Q: The starting design is an antibody Fv against a Rieske domain-containing protein from Cytophagales.

The target sequence is: MAKKELKWYKIFASTEDANKQVPLNTTKRARIGTQKVCIAHTSEGFFAVDDECTHMRASLTNGRLNNFSEVVCPWHDYRFCLKTGAEKSGKNTTPLETHKIEEREDGIYLGLYKNPKPPQRDEFSY

The starting design is: VH: QVQLVQSGAEVKKPGASVKVSCKASGYTFAFHPIHWVRQAPGQGLEWMGYIHPLGSHTKYNEKFKGKATMTSDTSASTAYMELSSLRSDDTAVYYCARLKVSGARGSAYWGQGTTVTVSS VL: DIVMTQSPSTLSASVGDRVTITCKASQSVDYVLAWYQQKPGKAPKLLISDATDLQSGVPSRFSGSGSGTEFTLTISSLQPDDFATYFCQQLLDLPYTFGQGTKLEIK

Modelled complex:
Amino acid sequence: MAKKELKWYKIFASTEDANKQVPLNTTKRARIGTQKVCIAHTSEGFFAVDDECTHMRASLTNGRLNNFSEVVCPWHDYRFCLKTGAEKSGKNTTPLETHKIEEREDGIYLGLYKNPKPPQRDEFSY
Amino acid sequence: QVQLVQSGAEVKKPGASVKVSCKASGYTFAFHPIHWVRQAPGQGLEWMGYIHPLGSHTKYNEKFKGKATMTSDTSASTAYMELSSLRSDDTAVYYCARLKVSGARGSAYWGQGTTVTVSS
Amino acid sequence: DIVMTQSPSTLSASVGDRVTITCKASQSVDYVLAWYQQKPGKAPKLLISDATDLQSGVPSRFSGSGSGTEFTLTISSLQPDDFATYFCQQLLDLPYTFGQGTKLEIK
């Protein structure tokens, strides 16, 4: 079984671009191939988690953020920690997978673990 | 390279105020909160709060509400912390820091510290 | 507030010793815990993030382990440069509290 590799995808051209596209206290969905990621901007910075709530697969981008760096699912108010993916309201559901965000001189990058890719795939989109 | 440079040492009398500055360079100031941490002589570290420069959003440790006021000037890439109604037990080194966020690459970056001495 | 309790408060050791410092949280902090080294007159230096992630430029003799409420910093073979005070900090829930510190002294 091939091991997954950390791959980096440029998702914003600069920190200014990131702030314009994902203003403070908002979220934005990113798609890389078939993978959907919720990008969240809180007072602690930018975070990335899987976009699908682990309870009923609602889009977390359609939810809301609170003062504790948690994303709140729009359907049943499951609260997920953006730092760890853990559900914080005491409900028993699978944690979200979290993803790395990196500020570089030439932009903002999202890190995803991928199977070794065949040529010419995995393009970033919104 | 990320750098946080703080204002110099201060000697104050009880009842006065002091404003400590923290100038950032080597990164986008508005993108990251600045945390303030104090260390009394011979004591441990105490987290005081943070300010996110975009929108000037603050979070304070309840212990320091009313004592500390955190502000920032994005055009100068500088964060400030003002301590009011100083008492002798406010004598400490005060650090500004950009802390390592879970899930982010990079490190933590600390200012050199500002010694505030409150004596009669 | 999540209380972070370090043990021991002071540790005497010799060069070459294996040293272990423990940090205990009053409630789970998952893995969101940092370890710092601080030398007199200097700002803290981040050694370990997220309980186990060794920071760039930190010698491989440093390692972190644990999750939930109990965490350990280990120095596998103590060097002269390692005599300092060590702090843990939880970064999961506000306020982001530190442990009281562990002073590592030469024996």
């Amino acid at each position: 079984m091939a091991k997954k590799e950390l791959k980096w995808y440029k998702i914003f051209a600069s920190t200014e671009d990131a702030n314009k596209q994902v203003p403070l206290n908002t979220t934005k969905r990113a798609r890389i191939g078939t993978q959907k990621v919720c990008i969240a901007h809180t007072s602690e910075g930018f975070f990335a988690v899987d976009d699908e709530c682990t309870h009923m697969r609602a889009s977390l981008t359609n939810g809301r953020l609170n003062n504790f760096s948690e994303v709140v699912c729009p359907w049943h108010d499951y609260r997920f920690c953006l730092k760890t993916g853990a559900e914080k309201s005491g409900k028993n559901t699978t944690p979200l997978e979290t993803h790395k965000i990196e500020e570089r001189e030439d932009g903002i990058y999202l890190g995803l673990y991928k199977n070794p890719k065949p040529p010419q795939r995995d393009e970033f989109s919104y | 390279q990320v750098q946080l440079v703080q204002s110099g040492a201060e000697v104050k009398k009880p009842g006065a105020s002091v404003k400590v500055s923290c100038k950032a360079s080597g990164y986008t100031f508005a993108f990251h909160p600045i945390h303030w941490v104090r260390q009394a002589p011979g004591q441990g570290l105490e987290w005081m709060g943070y300010i996110h420069p975009l929108g000037s959003h603050t979070k304070y440790n309840e212990k320091f509400k009313g004592k500390a006021t955190m502000t920032s000037d994005t055009s100068a890439s500088t964060a400030y912390m003002e301590l009011s109604s100083l008492r002798s037990d406010d004598t400490a080194v005060y650090y500004c820091a950009r802390l390592k966020v879970s899930g982010a690459r990079g490190s933590a970056y600390w200012g050199q510290g500002t010694t505030v001495t409150v004596s009669s | 507030d999540i209380v972070m309790t370090q043990s021991p408060s002071t540790l005497s050791a010799s060069v070459g010793d294996r040293v272990t410092i423990t940090c205990k949280a009053s409630q789970s902090v998952d893995y969101v815990l940092a370890w710092y080294q601080q030398k007199p007159g200097k700002a803290p230096k981040l050694l370990i993030s997220d309980a186990t992630d060794l920071q760039s430029g930190v010698p491989s003799r440093f390692s972190g382990s644990g999750s939930g409420t109990e965490f350990t910093l280990t120095i596998s073979s103590l060097q002269p440069d390692d005599f300092a005070t060590y702090f843990c900090q939880q970064l999961l829930d506000l306020p982001y509290t530190f442990g009281q510190g562990t002073k590592l002294e030469i024996k």

How does it sit on the target?

A: All structures and outcomes here are computed, and none has been confirmed by experiment. Numbering runs sequentially along each chain.

Heavy-chain CDR-H1 lies against target T15, F46 and E103, and CDR-H2 covers target N19, L24, S43 and E44. CDR-H3 reaches target F47 and K83 and forms a salt bridge with target E102. Light-chain CDR-L1 rests on target T84, while CDR-L3 hydrogen-bonds to target E44 and K83.

Q: What happens in the first round, with light-chain L92F in CDR-L3?

A: The variant is predicted to bind worse, so the starting design remains the running best. The leucine hydrogen-bonds to target K83 through its backbone. The phenylalanine variant cannot be placed reliably, which leaves the cause open.

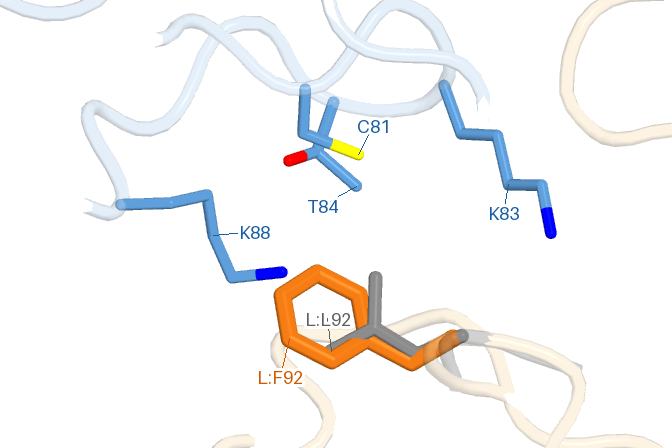
Light-chain L92F is shown near target C81, K83, T84 and K88, with the old side chain gray, the new one orange and target residues blue. These views use one predicted model apiece and draw its polar contacts as dashes; a bond that most other predictions lack is treated as absent in the text.

Q: What about heavy-chain A104V, in CDR-H3?

A: Computed binding goes up, and the substitution is carried forward. Alanine only grazes target I101, while valine brushes both I101 and F46. Neighbouring heavy-chain R105 also gains a backbone-to-backbone hydrogen bond with target I101. The branched side chain may help by settling the loop against that strand, since its own contacts are light.

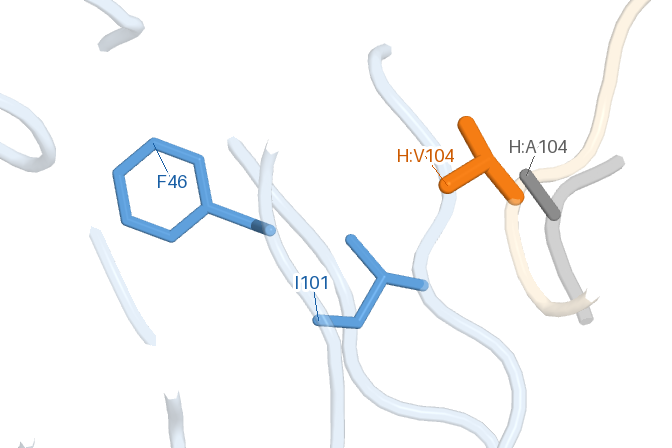
Heavy-chain A104V is shown with target F46 and I101.

Q: How does light-chain L91D fare in CDR-L3?

A: Predicted affinity is lower, so leucine stays. Either residue makes a backbone hydrogen bond to target K83, but with aspartate, light-chain Y96 no longer rests against target E44. The leucine may support the surrounding loop in a way that a small, charged residue cannot.

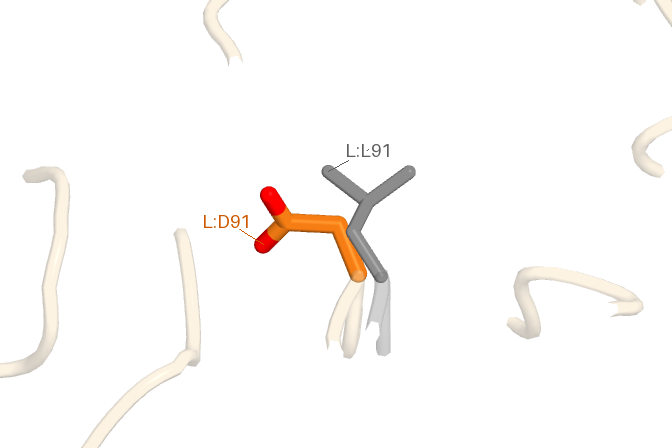
Light-chain L91D is shown with no target residue close enough to be drawn.

Q: And heavy-chain H57I, in CDR-H2?

A: This design is predicted to bind better and becomes the running best, with heavy-chain A104V+H57I. Both residues lie against target L24 and S43. As the partners are unchanged, a plausible reading is that nonpolar isoleucine suits the target leucine better than the polar histidine ring does.

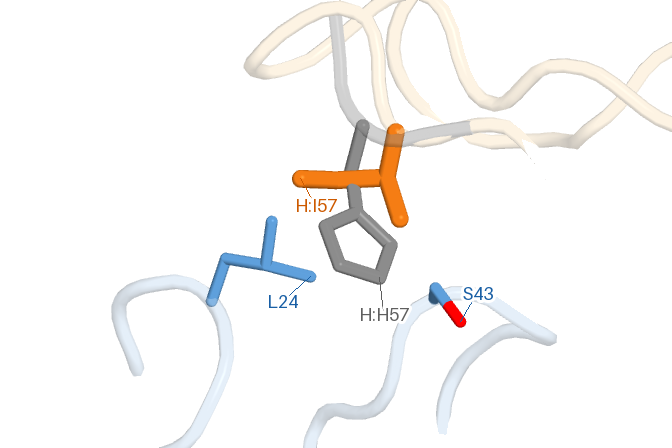
Heavy-chain H57I is shown beside target L24 and S43.

Q: What does light-chain D30Q do in CDR-L1?

A: Computed binding is about the same, and aspartate is retained. Glutamine keeps the contact with target T84 and adds a hydrogen bond to it. Elsewhere, light-chain D93 gains a salt bridge with target K88, while light-chain Y31 loses its hydrogen bond to the backbone of target K83. These changes may offset each other.

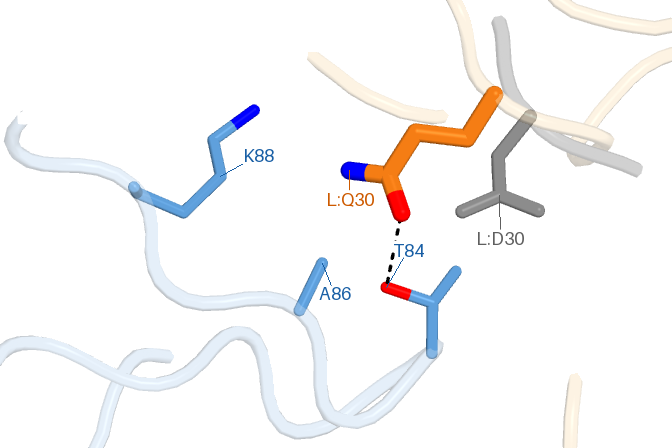
Light-chain D30Q is shown with target T84, A86 and K88.

Q: What comes of heavy-chain F31L, in CDR-H1?

A: It lowers predicted affinity and is dropped. Phenylalanine nestles among target T15, F46, E103 and I108, whereas leucine meets target T15 and N19. A new contact between heavy-chain L54 and target L24 apparently does not compensate. Leucine is still hydrophobic, so the missing feature may be the broad aromatic ring.

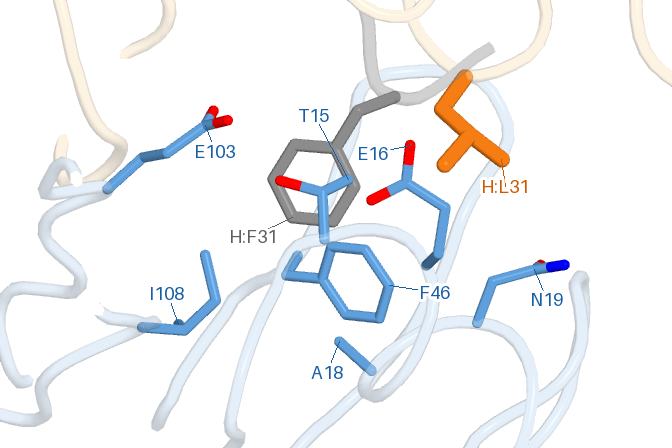
Heavy-chain F31L is shown among target residues including T15, N19, F46, E103 and I108.

Q: And the neighbouring substitution, heavy-chain H32F?

A: Computed binding goes down, so histidine stays. Its hydrogen bond to target E103 gives way to simple contact between phenylalanine and target T15 and E103. Heavy-chain R98 gains a salt bridge with that glutamate, but heavy-chain T28 comes off target T15, and heavy-chain F31 trades target F46 and E103 for E16. A ring with no hydrogen-bond donor probably suits the acidic partner poorly and unsettles the loop.

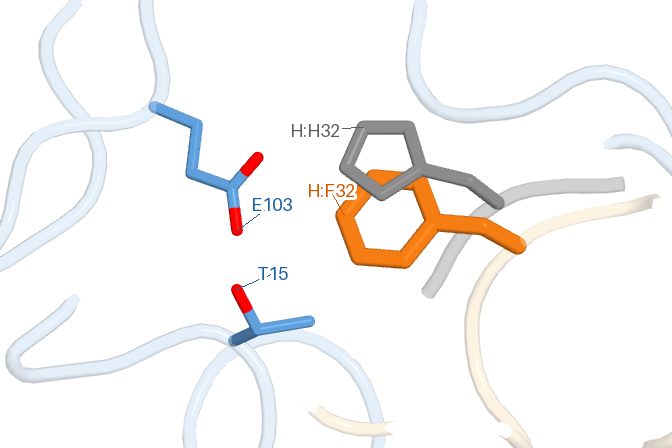
Heavy-chain H32F is shown with target T15 and E103.

Q: How does the round with heavy-chain I57D go?

A: The variant is predicted to bind worse, and isoleucine is kept. Aspartate still touches target L24 and S43, and heavy-chain T28 even gains a backbone hydrogen bond to target E103. The likely cost is pressing a charged group, which prefers water, against a leucine.

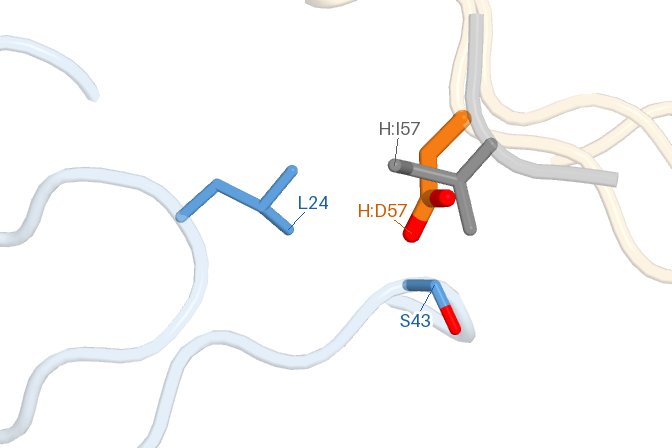
Heavy-chain I57D is shown beside target L24 and S43.

Q: What about heavy-chain S102Y, in CDR-H3?

A: Predicted affinity is lower, leaving the running best unchanged. Serine sits against target K83, and tyrosine keeps that contact while adding a hydrogen bond to target T98. The contacts do not explain the decline.

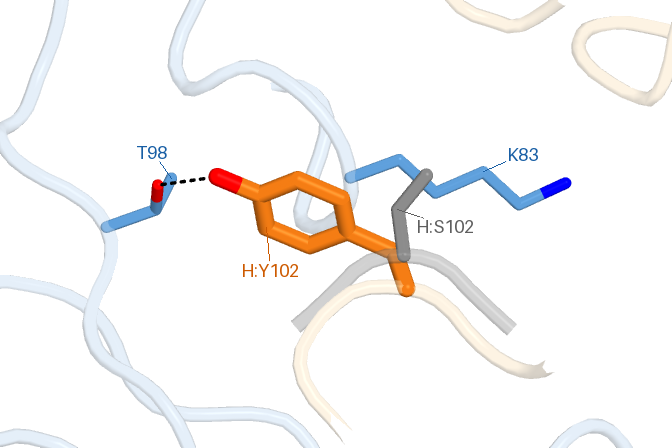
Heavy-chain S102Y is shown with target K83 and T98.

Q: What is the effect of heavy-chain T28Q, in CDR-H1?

A: Computed binding goes down sharply, so threonine stays. In the running best, it rests on target T15 and hydrogen-bonds to it. Glutamine instead lies against target E103, bonding through its own backbone. Heavy-chain F31 picks up target I101, heavy-chain H52 shifts from target S43 to E44, and light-chain Y31 loses its bond to the backbone of target K83. Such scattered changes suggest that the short threonine helps seat the whole Fv.

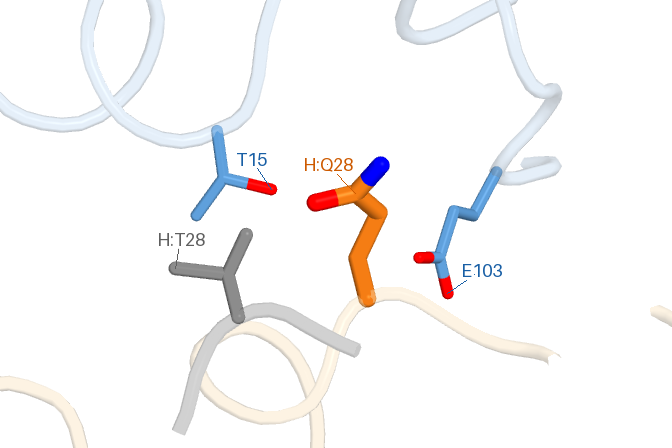
Heavy-chain T28Q is shown with target T15 and E103.

Q: And heavy-chain K59S, in CDR-H2?

A: That design is predicted to bind worse and is set aside. Lysine skims target S43 and N67, while serine makes no lasting contact with the target. The lysine's reach or charge may matter, though such faint contacts are thin evidence.

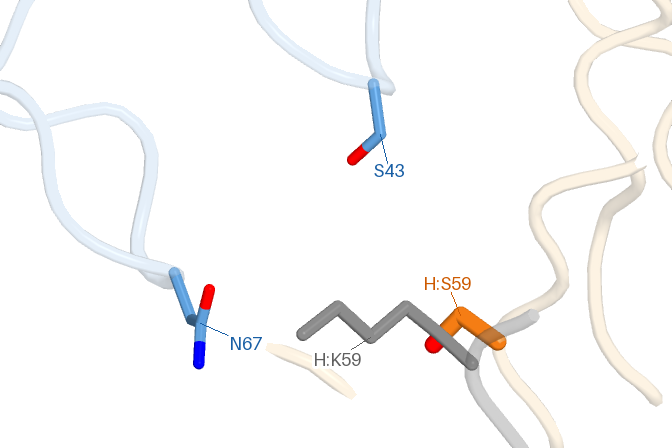
Heavy-chain K59S is shown near target S43 and N67.

Q: What happens with heavy-chain F31Y?

A: Predicted affinity hardly changes, and phenylalanine is retained. Tyrosine keeps target T15 but exchanges F46, E103 and I108 for E16 and N19. Heavy-chain T28 and P33 also lose their close fit against target T15 and E44, respectively. Leucine gives up the same partners as tyrosine and fares worse than phenylalanine, so an aromatic ring may matter more than those particular contacts.

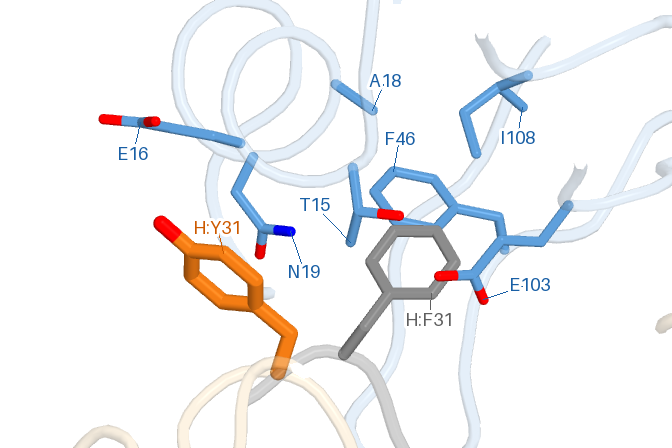
Heavy-chain F31Y is shown among target residues including T15, E16, N19, F46 and E103.

Q: How does heavy-chain I57E compare with the running best?

A: It is predicted to bind worse, so isoleucine remains. Glutamate keeps the contact with target S43 but loses L24, and the salt bridge from heavy-chain R105 to target E102 disappears. Both acidic residues fall short here, which supports a preference for a nonpolar side chain beside the target leucine.

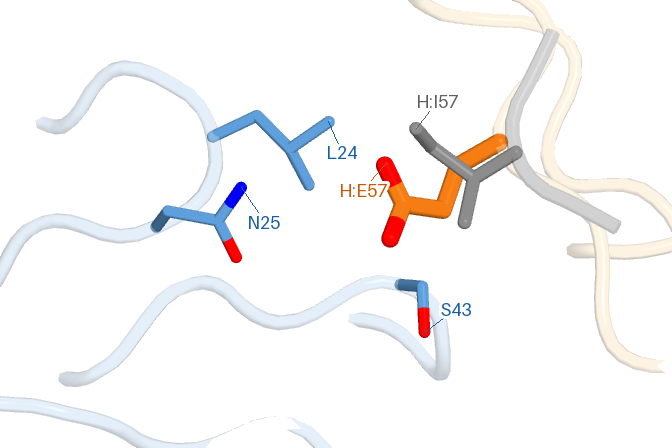
Heavy-chain I57E is shown with target L24, N25 and S43.

Q: What about light-chain D30G?

A: Computed binding goes down, and the substitution is dropped. Aspartate leans on target T84, whereas glycine has no persistent contact, although heavy-chain S102 gains a hydrogen bond to the backbone of target K83. Removing the side chain may both cost contact and loosen CDR-L1.

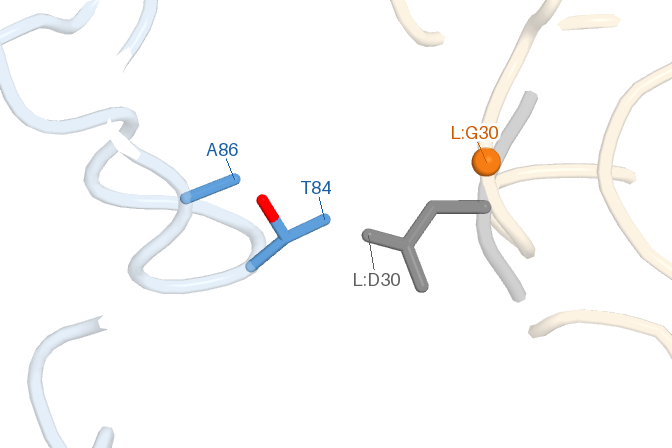
Light-chain D30G is shown near target T84 and A86.

Q: What does heavy-chain H52Y do in CDR-H2?

A: Predicted affinity is far higher, and this becomes the running best. Histidine touches only target S43. Tyrosine spreads across target L24, H41, S43 and G45 and hydrogen-bonds to H41. Heavy-chain F31 also gains target H41 while letting go of E103 and I108. The larger ring seems to fill space that histidine leaves open, with a hydroxyl suited to a polar partner.

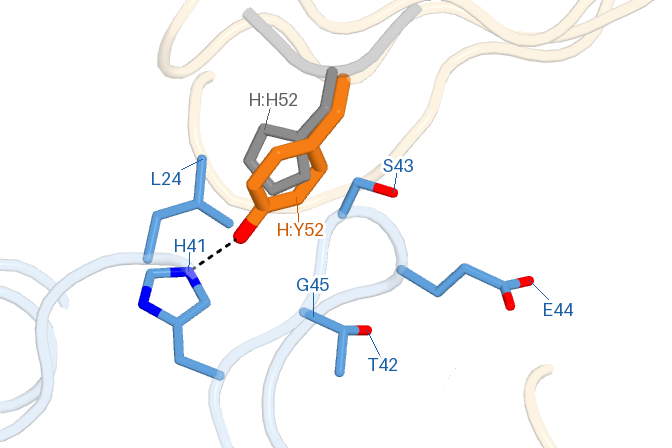
Heavy-chain H52Y is shown among target residues including L24, H41, S43 and G45.

Q: And light-chain D30T?

A: Computed binding stays about level, so aspartate is kept. Threonine makes only glancing contact with target T84, where aspartate sits more closely. Heavy-chain S102 gains a hydrogen bond to the backbone of target K83, and light-chain D93 a salt bridge with target K88, but heavy-chain R105 loses its salt bridge with target E102. Taken with glutamine and glycine, this suggests that having a side chain here matters more than its charge.

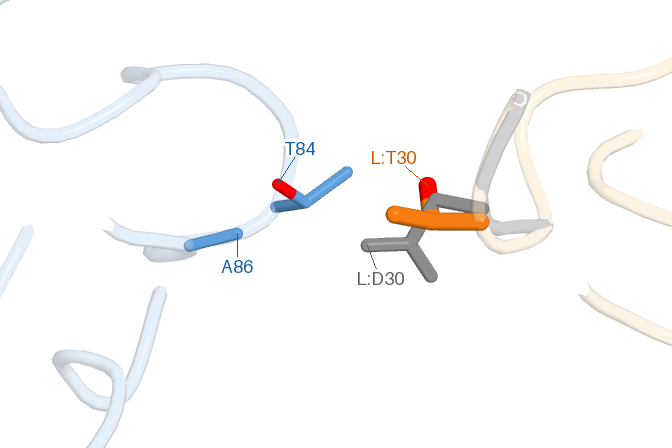
Light-chain D30T is shown near target T84 and A86.

Q: Which design ranks best overall?

A: The one with heavy-chain H52Y+H57I+A104V, which is predicted to bind far better than the start and has a confidently modelled interface.

Its sequence is: VH: QVQLVQSGAEVKKPGASVKVSCKASGYTFAFHPIHWVRQAPGQGLEWMGYIYPLGSITKYNEKFKGKATMTSDTSASTAYMELSSLRSDDTAVYYCARLKVSGVRGSAYWGQGTTVTVSS VL: DIVMTQSPSTLSASVGDRVTITCKASQSVDYVLAWYQQKPGKAPKLLISDATDLQSGVPSRFSGSGSGTEFTLTISSLQPDDFATYFCQQLLDLPYTFGQGTKLEIK

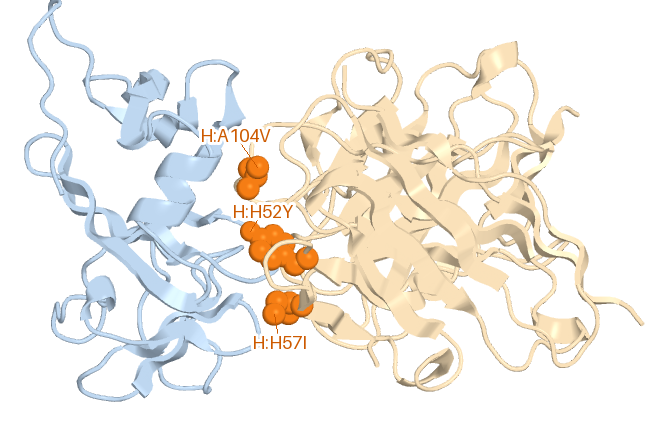
The whole final complex is shown with the target pale blue, the binder pale orange and the side chains of heavy-chain H52Y+H57I+A104V as orange spheres.

Q: What does this target want from a binder?

A: The predictions favor close coverage of target L24, H41 and S43, with a large, hydrogen-bonding aromatic at heavy-chain Y52 and a nonpolar side chain at heavy-chain I57. Around target T15 and E103, they favor short, polar heavy-chain T28, an aromatic ring at heavy-chain position 31 and the hydrogen bond from heavy-chain H32.

Along target I101 and E102, they favor small, branched heavy-chain V104, flanked by backbone hydrogen bonds from heavy-chain G103 and R105 and by the arginine's salt bridge. Light-chain Y31, L91, L92 and Y96 hold target K83 in the model, and both leucines are worth keeping even though they bond through the backbone. Light-chain position 30 accepts several polar side chains.

The predictions argue against acidic residues at heavy-chain 57 or light-chain 91, and against trimming heavy-chain K59 to serine or light-chain D30 to glycine. They also disfavor the bulkier replacements tried at light-chain 92 and at heavy-chain 32, 102 and especially 28. An added hydrogen bond or salt bridge does not by itself ensure higher predicted affinity.